# Nanobody substitutions against a cupin domain-containing protein from Bacteroidota

Target sequence: MDIELKDVPTKELIPGFHGKMIHTPKSTIAYWEVEAGSEIPEHSHYHEQIMQVTEGEFELTVDGVSRVYGPGTVVYLEPHIKHGGKALTPCKITDIFCPPREEYQ

Starting nanobody, numbered sequentially rather than by an antibody scheme: QVQLQESGGGLVQAGSSLRLACAATGSISSLDSMGWYRQAPGKQRGMVAIIFRRGNTIYADSVKGRFTISRDNAKNTVYLQMNSLKPEDTATYYCHAAREILIAGIPDEEEYWGQGTQVTVSS

Folding the sequences together gives this model.
Amino acid sequence: MDIELKDVPTKELIPGFHGKMIHTPKSTIAYWEVEAGSEIPEHSHYHEQIMQVTEGEFELTVDGVSRVYGPGTVVYLEPHIKHGGKALTPCKITDIFCPPREEYQ
Amino acid sequence: QVQLQESGGGLVQAGSSLRLACAATGSISSLDSMGWYRQAPGKQRGMVAIIFRRGNTIYADSVKGRFTISRDNAKNTVYLQMNSLKPEDTATYYCHAAREILIAGIPDEEEYWGQGTQVTVSS
């Protein structure tokens, strides 16, 4: 089975974050297109998260420590870790969550 | 409002086993995860094992293959079976639970902690 991303509906689940969601029995993959200047406030969730910025520059704050990420780095966020961020440019970001994020469905 | 009560800690020799239990009471039907964290003196609190509502589990690398988390839904109790204990497993073990909430439309969570139970592993 394969999925054409062009056929996946786009949802604006967080202001300025336009996401396409793919759910498996064990995971959720989110493909974000993020407007420059968009922010997600500090929060946490029980899902572990793998984040990659595939285009642009995104400032991520994890446990109070901020770093700017661009293509080429994989970020692991353990369950319940406090994190938030801001797109410094327009960004494309891929997230993988385990277990699935049902609130994105 | 969720209350967590740990039990099962103690002093054991290296190579021994212990089983920790965490009983949850209160508004427990909405919990999305339960698990165990530990903190040794002078260290930061770290994740040990988590079990999610759907039954998926994750473990810290240092305990994989030795520790097993499980859940008894009828008793609302989560267990940590700790086998092949090592002195470096010495810590206060805290039960943790969380549920997802929305704060200003952003997914976030409420977290609950137990009081902790001491596990000491002697050489």

All structures and changes in binding described here are computed predictions, not measurements.

## Round 1: D108G

Problem: What does D108G, in the binder's CDR3, do to the starting design?

Solution: The predicted effect is negative. Glycine removes a carboxylate and loosens the backbone, but neither design has a dependable placement on the target, so no contact explains the result. The starting design remains the incumbent, the best so far.

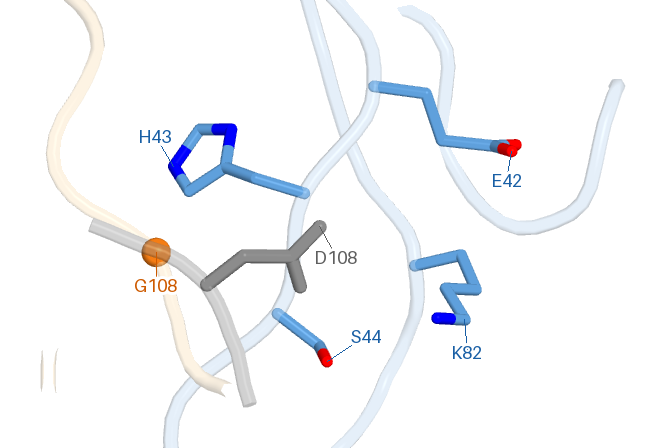
D108G near target E42, H43, S44 and K82, with the old side chain gray, the new one orange and target residues blue. Throughout, dashed lines are the polar contacts of just the one model drawn; the text counts only contacts that most of the models share.

## Round 2: F52D and E109D

Problem: How does the binder fare with F52D in CDR2 and E109D in CDR3?

Solution: It underperforms in silico, and the pair is dropped. One substitution trades an aromatic ring for an acid, while the other shortens an existing acid. The pose stays uncertain, and their effects cannot be separated.

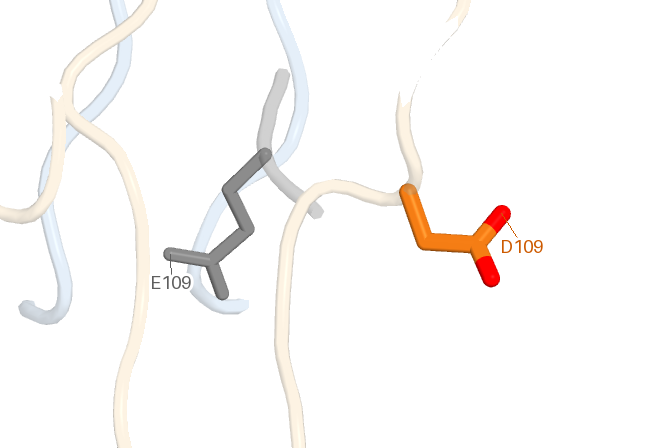
E109D, with the old binder laid onto the new pose and no target residue close enough to draw.

## Round 3: S33I and R54M

Problem: What follows from combining S33I in CDR1 with R54M in CDR2?

Solution: Their joint predicted effect is negative. The binder gives up a hydroxyl and a positive charge for hydrophobic side chains. Without a reliable pose, neither can be singled out, and the incumbent stands.

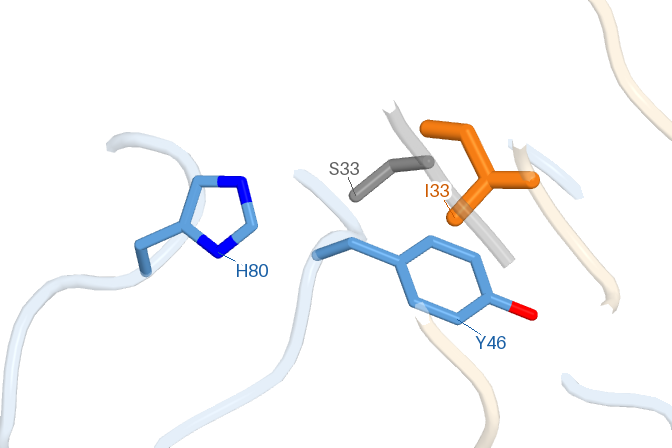
S33I shown with target Y46 and H80.

## Round 4: I58Y

Problem: How does I58Y, in CDR2, compare with the incumbent?

Solution: The variant underperforms in silico and is set aside. A branched aliphatic side chain becomes a larger aromatic one, but the docking remains too uncertain to say what the ring meets.

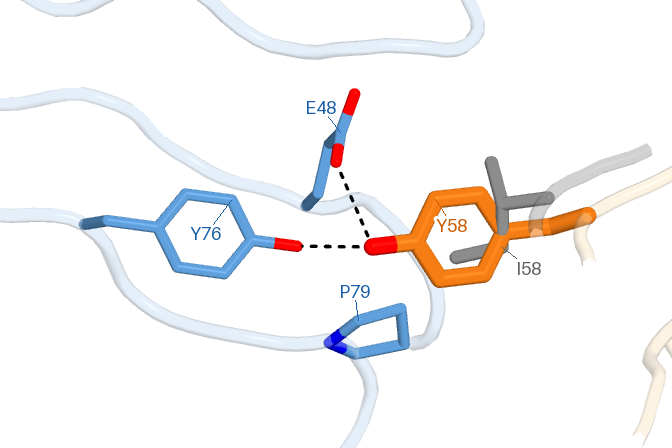
I58Y shown with target E48, Y76 and P79.

## Round 5: F52K

Problem: What happens with F52K in CDR2?

Solution: The predicted effect is negative, so phenylalanine stays. Both charged replacements tried here have lost ground, although the aspartate came with another substitution. The position may suit a ring, but there are no trustworthy contacts to confirm this.

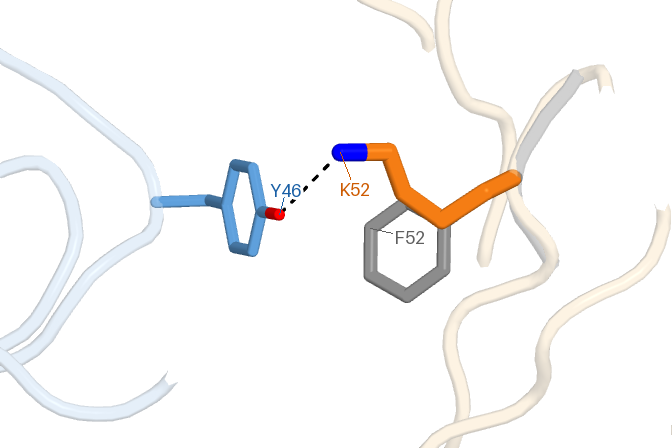
F52K near target Y46, with the old binder laid onto the new pose.

## Round 6: I50V

Problem: What is the effect of I50V in CDR2?

Solution: Valine underperforms isoleucine in silico and is not kept. It retains the branching and is one carbon smaller. The binder still has no settled position, so lost packing is only a guess.

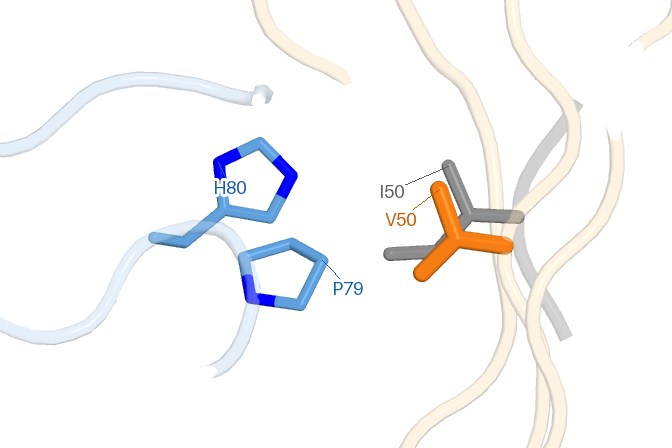
I50V shown with target P79 and H80.

## Round 7: S33Y and I50Y

Problem: How do S33Y in CDR1 and I50Y in CDR2 perform together?

Solution: The predicted effect is negative, leaving the incumbent in place. Both substitutions add aromatic bulk, yet no credible pose emerges, and the loss cannot be assigned to either tyrosine.

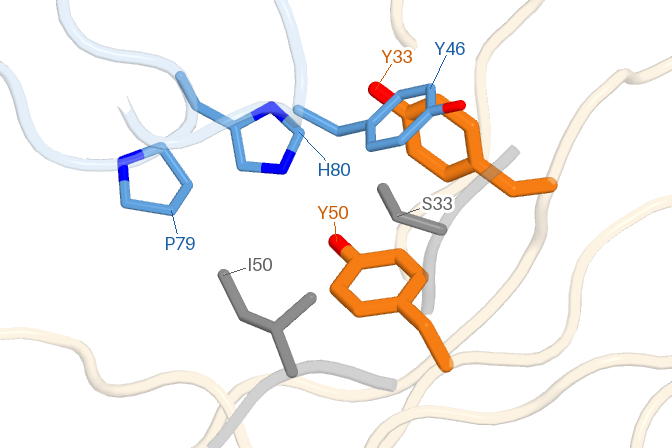
S33Y and I50Y shown with target Y46, P79 and H80.

## Round 8: D32E

Problem: What does D32E do in CDR1?

Solution: It underperforms in silico and is discarded. Glutamate carries the same charge on a longer arm. With both placements in doubt, contacts offer no explanation.

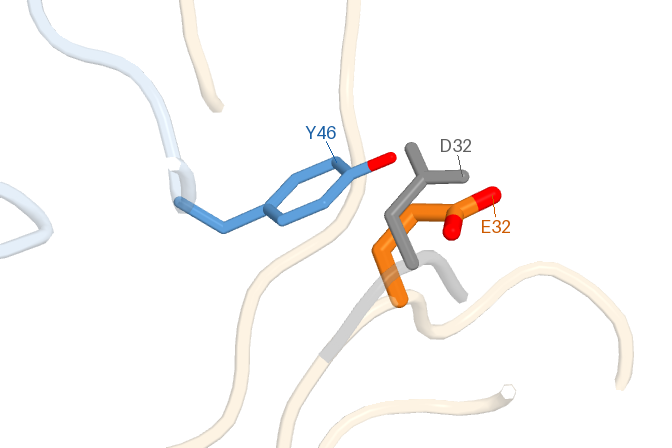
D32E shown with target Y46.

## Round 9: F52H

Problem: How does the design respond to F52H in CDR2?

Solution: The predicted effect is positive, and this variant becomes the incumbent. The binder now docks convincingly, with its H52 resting against target Y46. Histidine keeps a flat ring, unlike lysine or aspartate, but is smaller and more polar than phenylalanine. That combination may suit the neighbouring tyrosine, though there is no reliable earlier pose to compare.

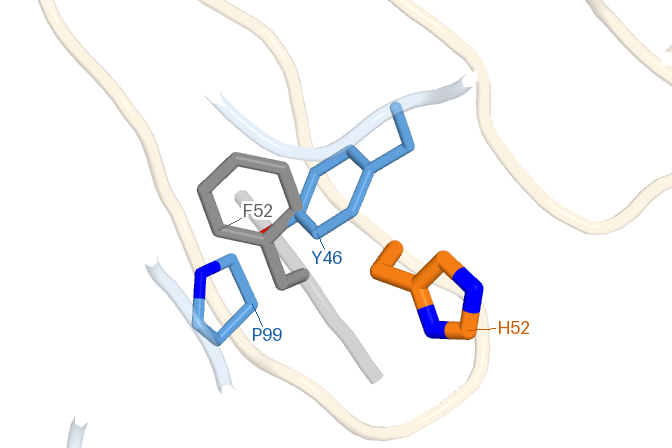
F52H shown with target Y46 and P99.

## Round 10: I106V

Problem: What does I106V in CDR3 change?

Solution: The predicted effect is about neutral, so the incumbent keeps isoleucine. Binder I106 lies against target I14 and P41, whereas valine meets I40, P41 and H43. Either branched hydrophobic side chain seems to serve this patch, with new contacts perhaps offsetting the lost one.

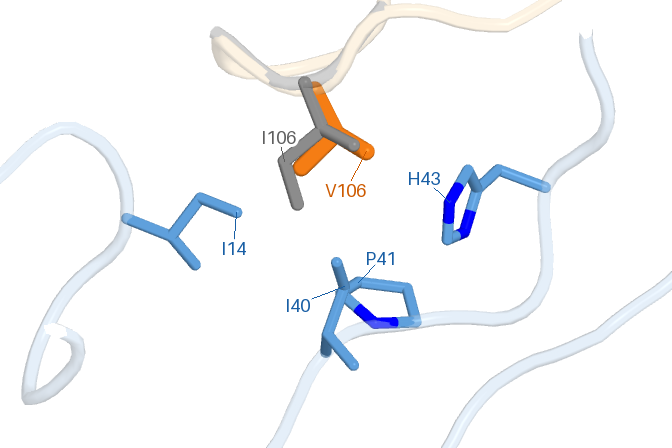
I106V shown with target I14, I40, P41 and H43.

## Round 11: G105L

Problem: How does G105L in CDR3 fare?

Solution: It underperforms by a wide margin in silico and is rejected. Binder G105 only grazes target L13, yet with leucine the pose becomes unreliable. So faint a contact explains little. The loop may need glycine's backbone freedom, or may lack room for a side chain.

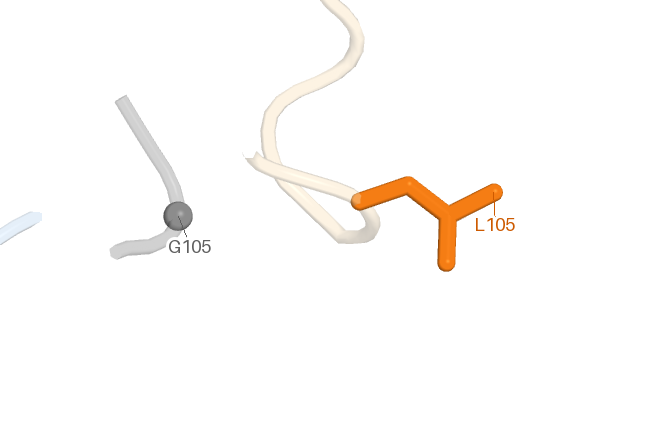
G105L, with the variant laid onto the earlier design's pose and no target residue close enough to draw.

## Round 12: E109M

Problem: What results from E109M in CDR3?

Solution: The predicted effect is strongly negative, and glutamate stays. Binder E109 hydrogen-bonds to target S44 and H80 while nestling against both and H45. With methionine, the complex has no dependable arrangement. Methionine has similar reach but no carboxylate, suggesting that this polar site needs good hydrogen-bond acceptors as well as filling.

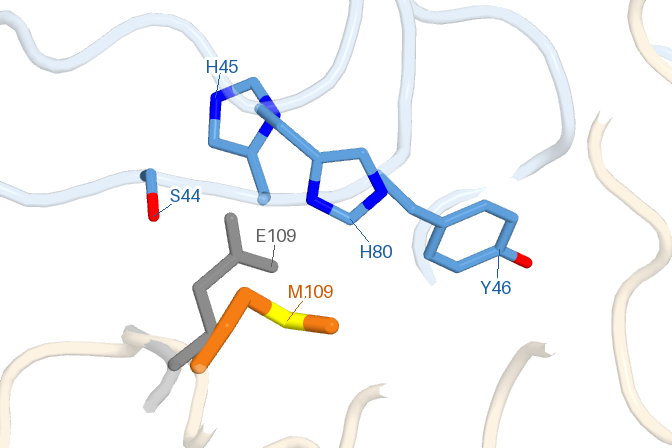
E109M shown with target S44, H45, Y46 and H80.

## Round 13: I103R

Problem: Where does I103R in CDR3 leave the design?

Solution: It outperforms the incumbent in silico and is carried forward. Neither isoleucine nor arginine touches the target consistently, so contacts do not explain the gain. A charged side chain might suit an exposed loop position better, but that is conjecture.

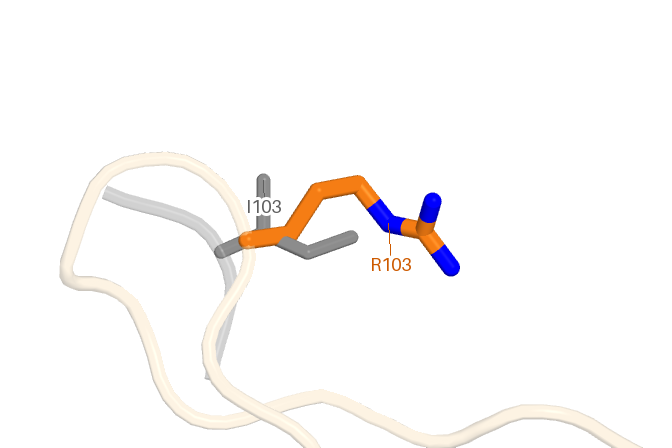
I103R, with no target residue close enough to draw.

## Round 14: N56D and D108P

Problem: What comes of pairing N56D in CDR2 with D108P in CDR3?

Solution: The pair underperforms heavily in silico and is dropped. In the incumbent, binder N56 hydrogen-bonds to target Y46 and leans on P99, while binder D108 lies against target H43 and hydrogen-bonds to the S44 backbone. The variant cannot be placed reliably. Aspartate lacks asparagine's side-chain donor, and proline removes a carboxylate and constrains the loop, so either could be responsible.

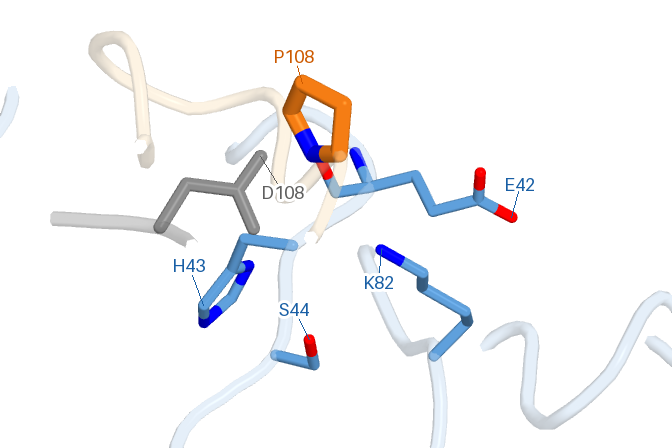
D108P near target E42, H43, S44 and K82, with the variant laid onto the earlier design's pose.

## Round 15: I106V and P107Y

Problem: How do the adjacent CDR3 substitutions I106V and P107Y perform?

Solution: Their predicted effect is positive, and both enter the incumbent. Binder P107 only rests against target E103. Tyrosine keeps that contact, hydrogen-bonds to the E103 backbone and reaches Y104 in the same helical stretch. Binder V106 retains target P41 and exchanges I14 for H43. Elsewhere, binder I50 gains contact with target Y46, and binder S33 loses its hydrogen bond to target H80.

Because I106V alone was neutral in round 10, the tyrosine's larger surface and hydrogen bonding are the likelier cause, although P107Y is never tested alone.

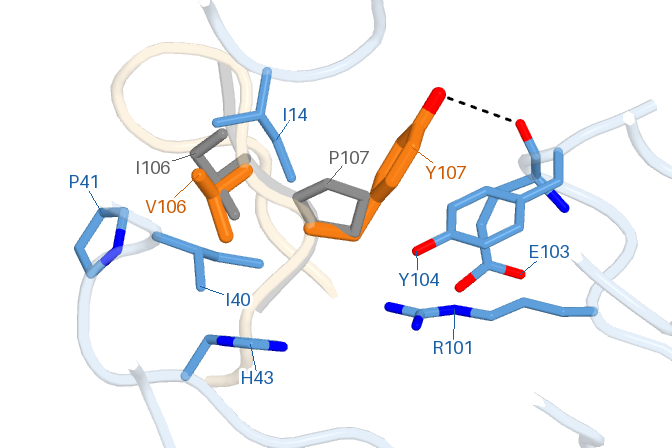
I106V and P107Y shown with target I14, I40, P41, H43, R101, E103 and Y104.

## Round 16: D108H

Problem: What does D108H in CDR3 do?

Solution: The predicted effect is sharply negative, so aspartate remains. In this incumbent, binder D108 touches target H43, hydrogen-bonds to the S44 backbone and forms a salt bridge with K82. Histidine lacks the negative charge, and the pose becomes doubtful. Designs with glycine or proline here also lost ground, consistent with a preference for a compact carboxylate.

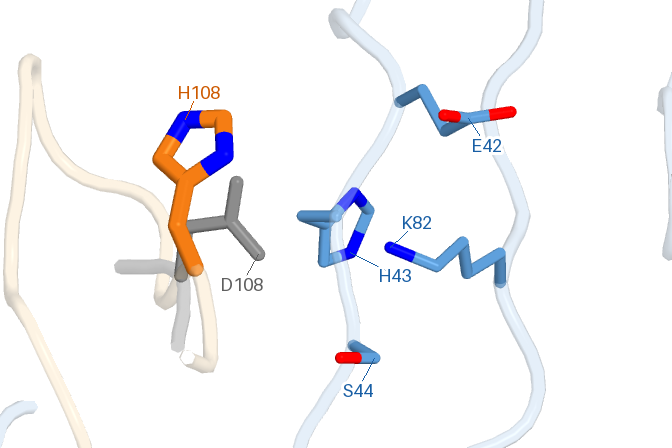
D108H shown with target E42, H43, S44 and K82.

## Round 17: E109V

Problem: How does E109V in CDR3 compare?

Solution: Valine underperforms severely in silico and is not adopted. Binder E109 sits against target S44, H45 and H80, hydrogen-bonding to S44, H80 and the H45 backbone. Valine's side chain can make none of these bonds, and no convincing pose survives. Taken with methionine and the paired aspartate of round 2, this suggests that both the carboxylate and its reach matter.

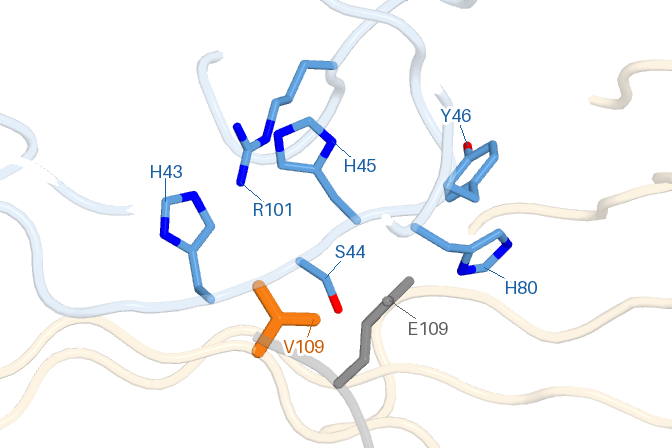
E109V shown with target H43, S44, H45, Y46, H80 and R101.

## Round 18: R54N and N56Y

Problem: What is the outcome of R54N with N56Y, both in CDR2?

Solution: The predicted effect is negative, and neither is kept. Binder R54 lies against target E102 and forms a salt bridge with it, whereas asparagine merely brushes P99. At binder position 56, tyrosine trades the hydrogen bond to target Y46 for one to E48, keeping P99 and adding C98.

The surroundings shift too. Binder D32 gains contact with target Y46, and binder H52 and S33 gain hydrogen bonds to target Y46 and H80, respectively. Binder I50 and I58 both lose target Y46, and I58 also loses P99. The lost salt bridge and packing may outweigh the gains, but the substitutions cannot be judged separately.

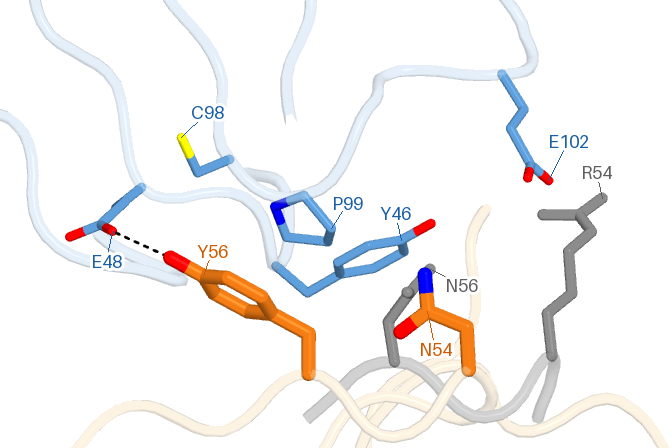
R54N and N56Y shown with target Y46, E48, C98, P99 and E102.

## Round 19: I50L

Problem: What does I50L in CDR2 do to the design?

Solution: Leucine outperforms isoleucine in silico and joins the incumbent. Binder I50 contacts target Y46 and P79, while leucine meets P79 and H80. Binder S33 regains its hydrogen bond to target H80, and binder N56 adds packing against target Y46 and a hydrogen bond to it from its own backbone. Binder I58 loses target P99.

Leucine has the same size as isoleucine but branches farther out, which may seat the neighbouring loops better. The earlier losses with smaller valine and, in a pair, larger tyrosine fit a preference for this size, though those poses were uncertain.

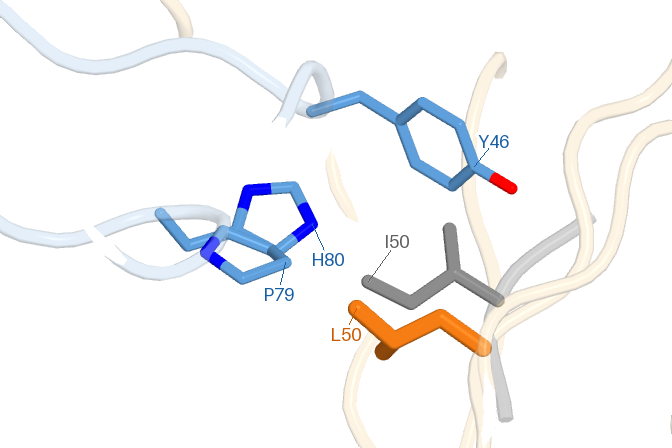
I50L shown with target Y46, P79 and H80.

## The resulting design

The best design overall carries I50L, F52H, I103R, I106V and P107Y. It far outperforms the start in silico, and its interface is predicted with confidence.

Final sequence: QVQLQESGGGLVQAGSSLRLACAATGSISSLDSMGWYRQAPGKQRGMVALIHRRGNTIYADSVKGRFTISRDNAKNTVYLQMNSLKPEDTATYYCHAAREILRAGVYDEEEYWGQGTQVTVSS

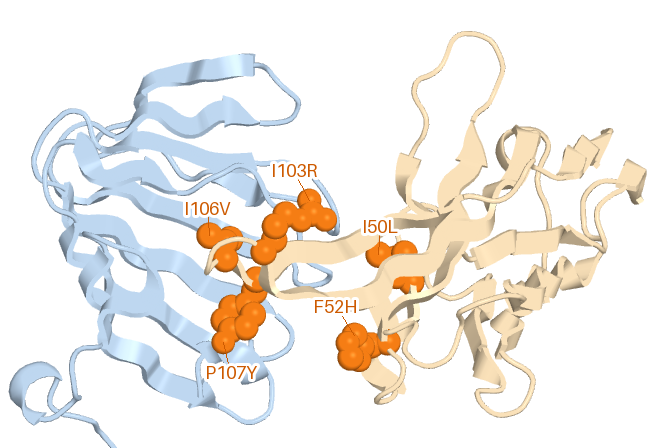
The final complex, with the target pale blue, the binder pale orange and side chains that differ from the start as orange spheres.

## What this target wants from a binder

The predictions favor acidic CDR3 side chains along the target's H43–H45 loop. Binder E109 hydrogen-bonds to target S44 and H80, and binder D108 to the S44 backbone. In the final model, binder E111 supplies the salt bridge to target K82. The same loop is best served by a branched hydrophobic residue at 106, against target P41 and H43, and probably by tyrosine at 107, against target E103 and Y104. Glycine is preferred at binder 105, and arginine at 103 helps for reasons the contacts leave open.

Around target Y46, the predictions favor histidine at binder 52, asparagine at 56 and isoleucine at 58. Target H80 is met by leucine at binder 50, histidine at 96 and the hydroxyl of serine at 33, while arginine at binder 54 pairs with target E102.

The changes to avoid, by these predictions, are removing the carboxylates at binder 108 or 109, adding bulk at 105, and placing lysine at 52 or tyrosine at 58. Binder E100 remains close to the like-charged target E103, a possible repulsion that no round tests.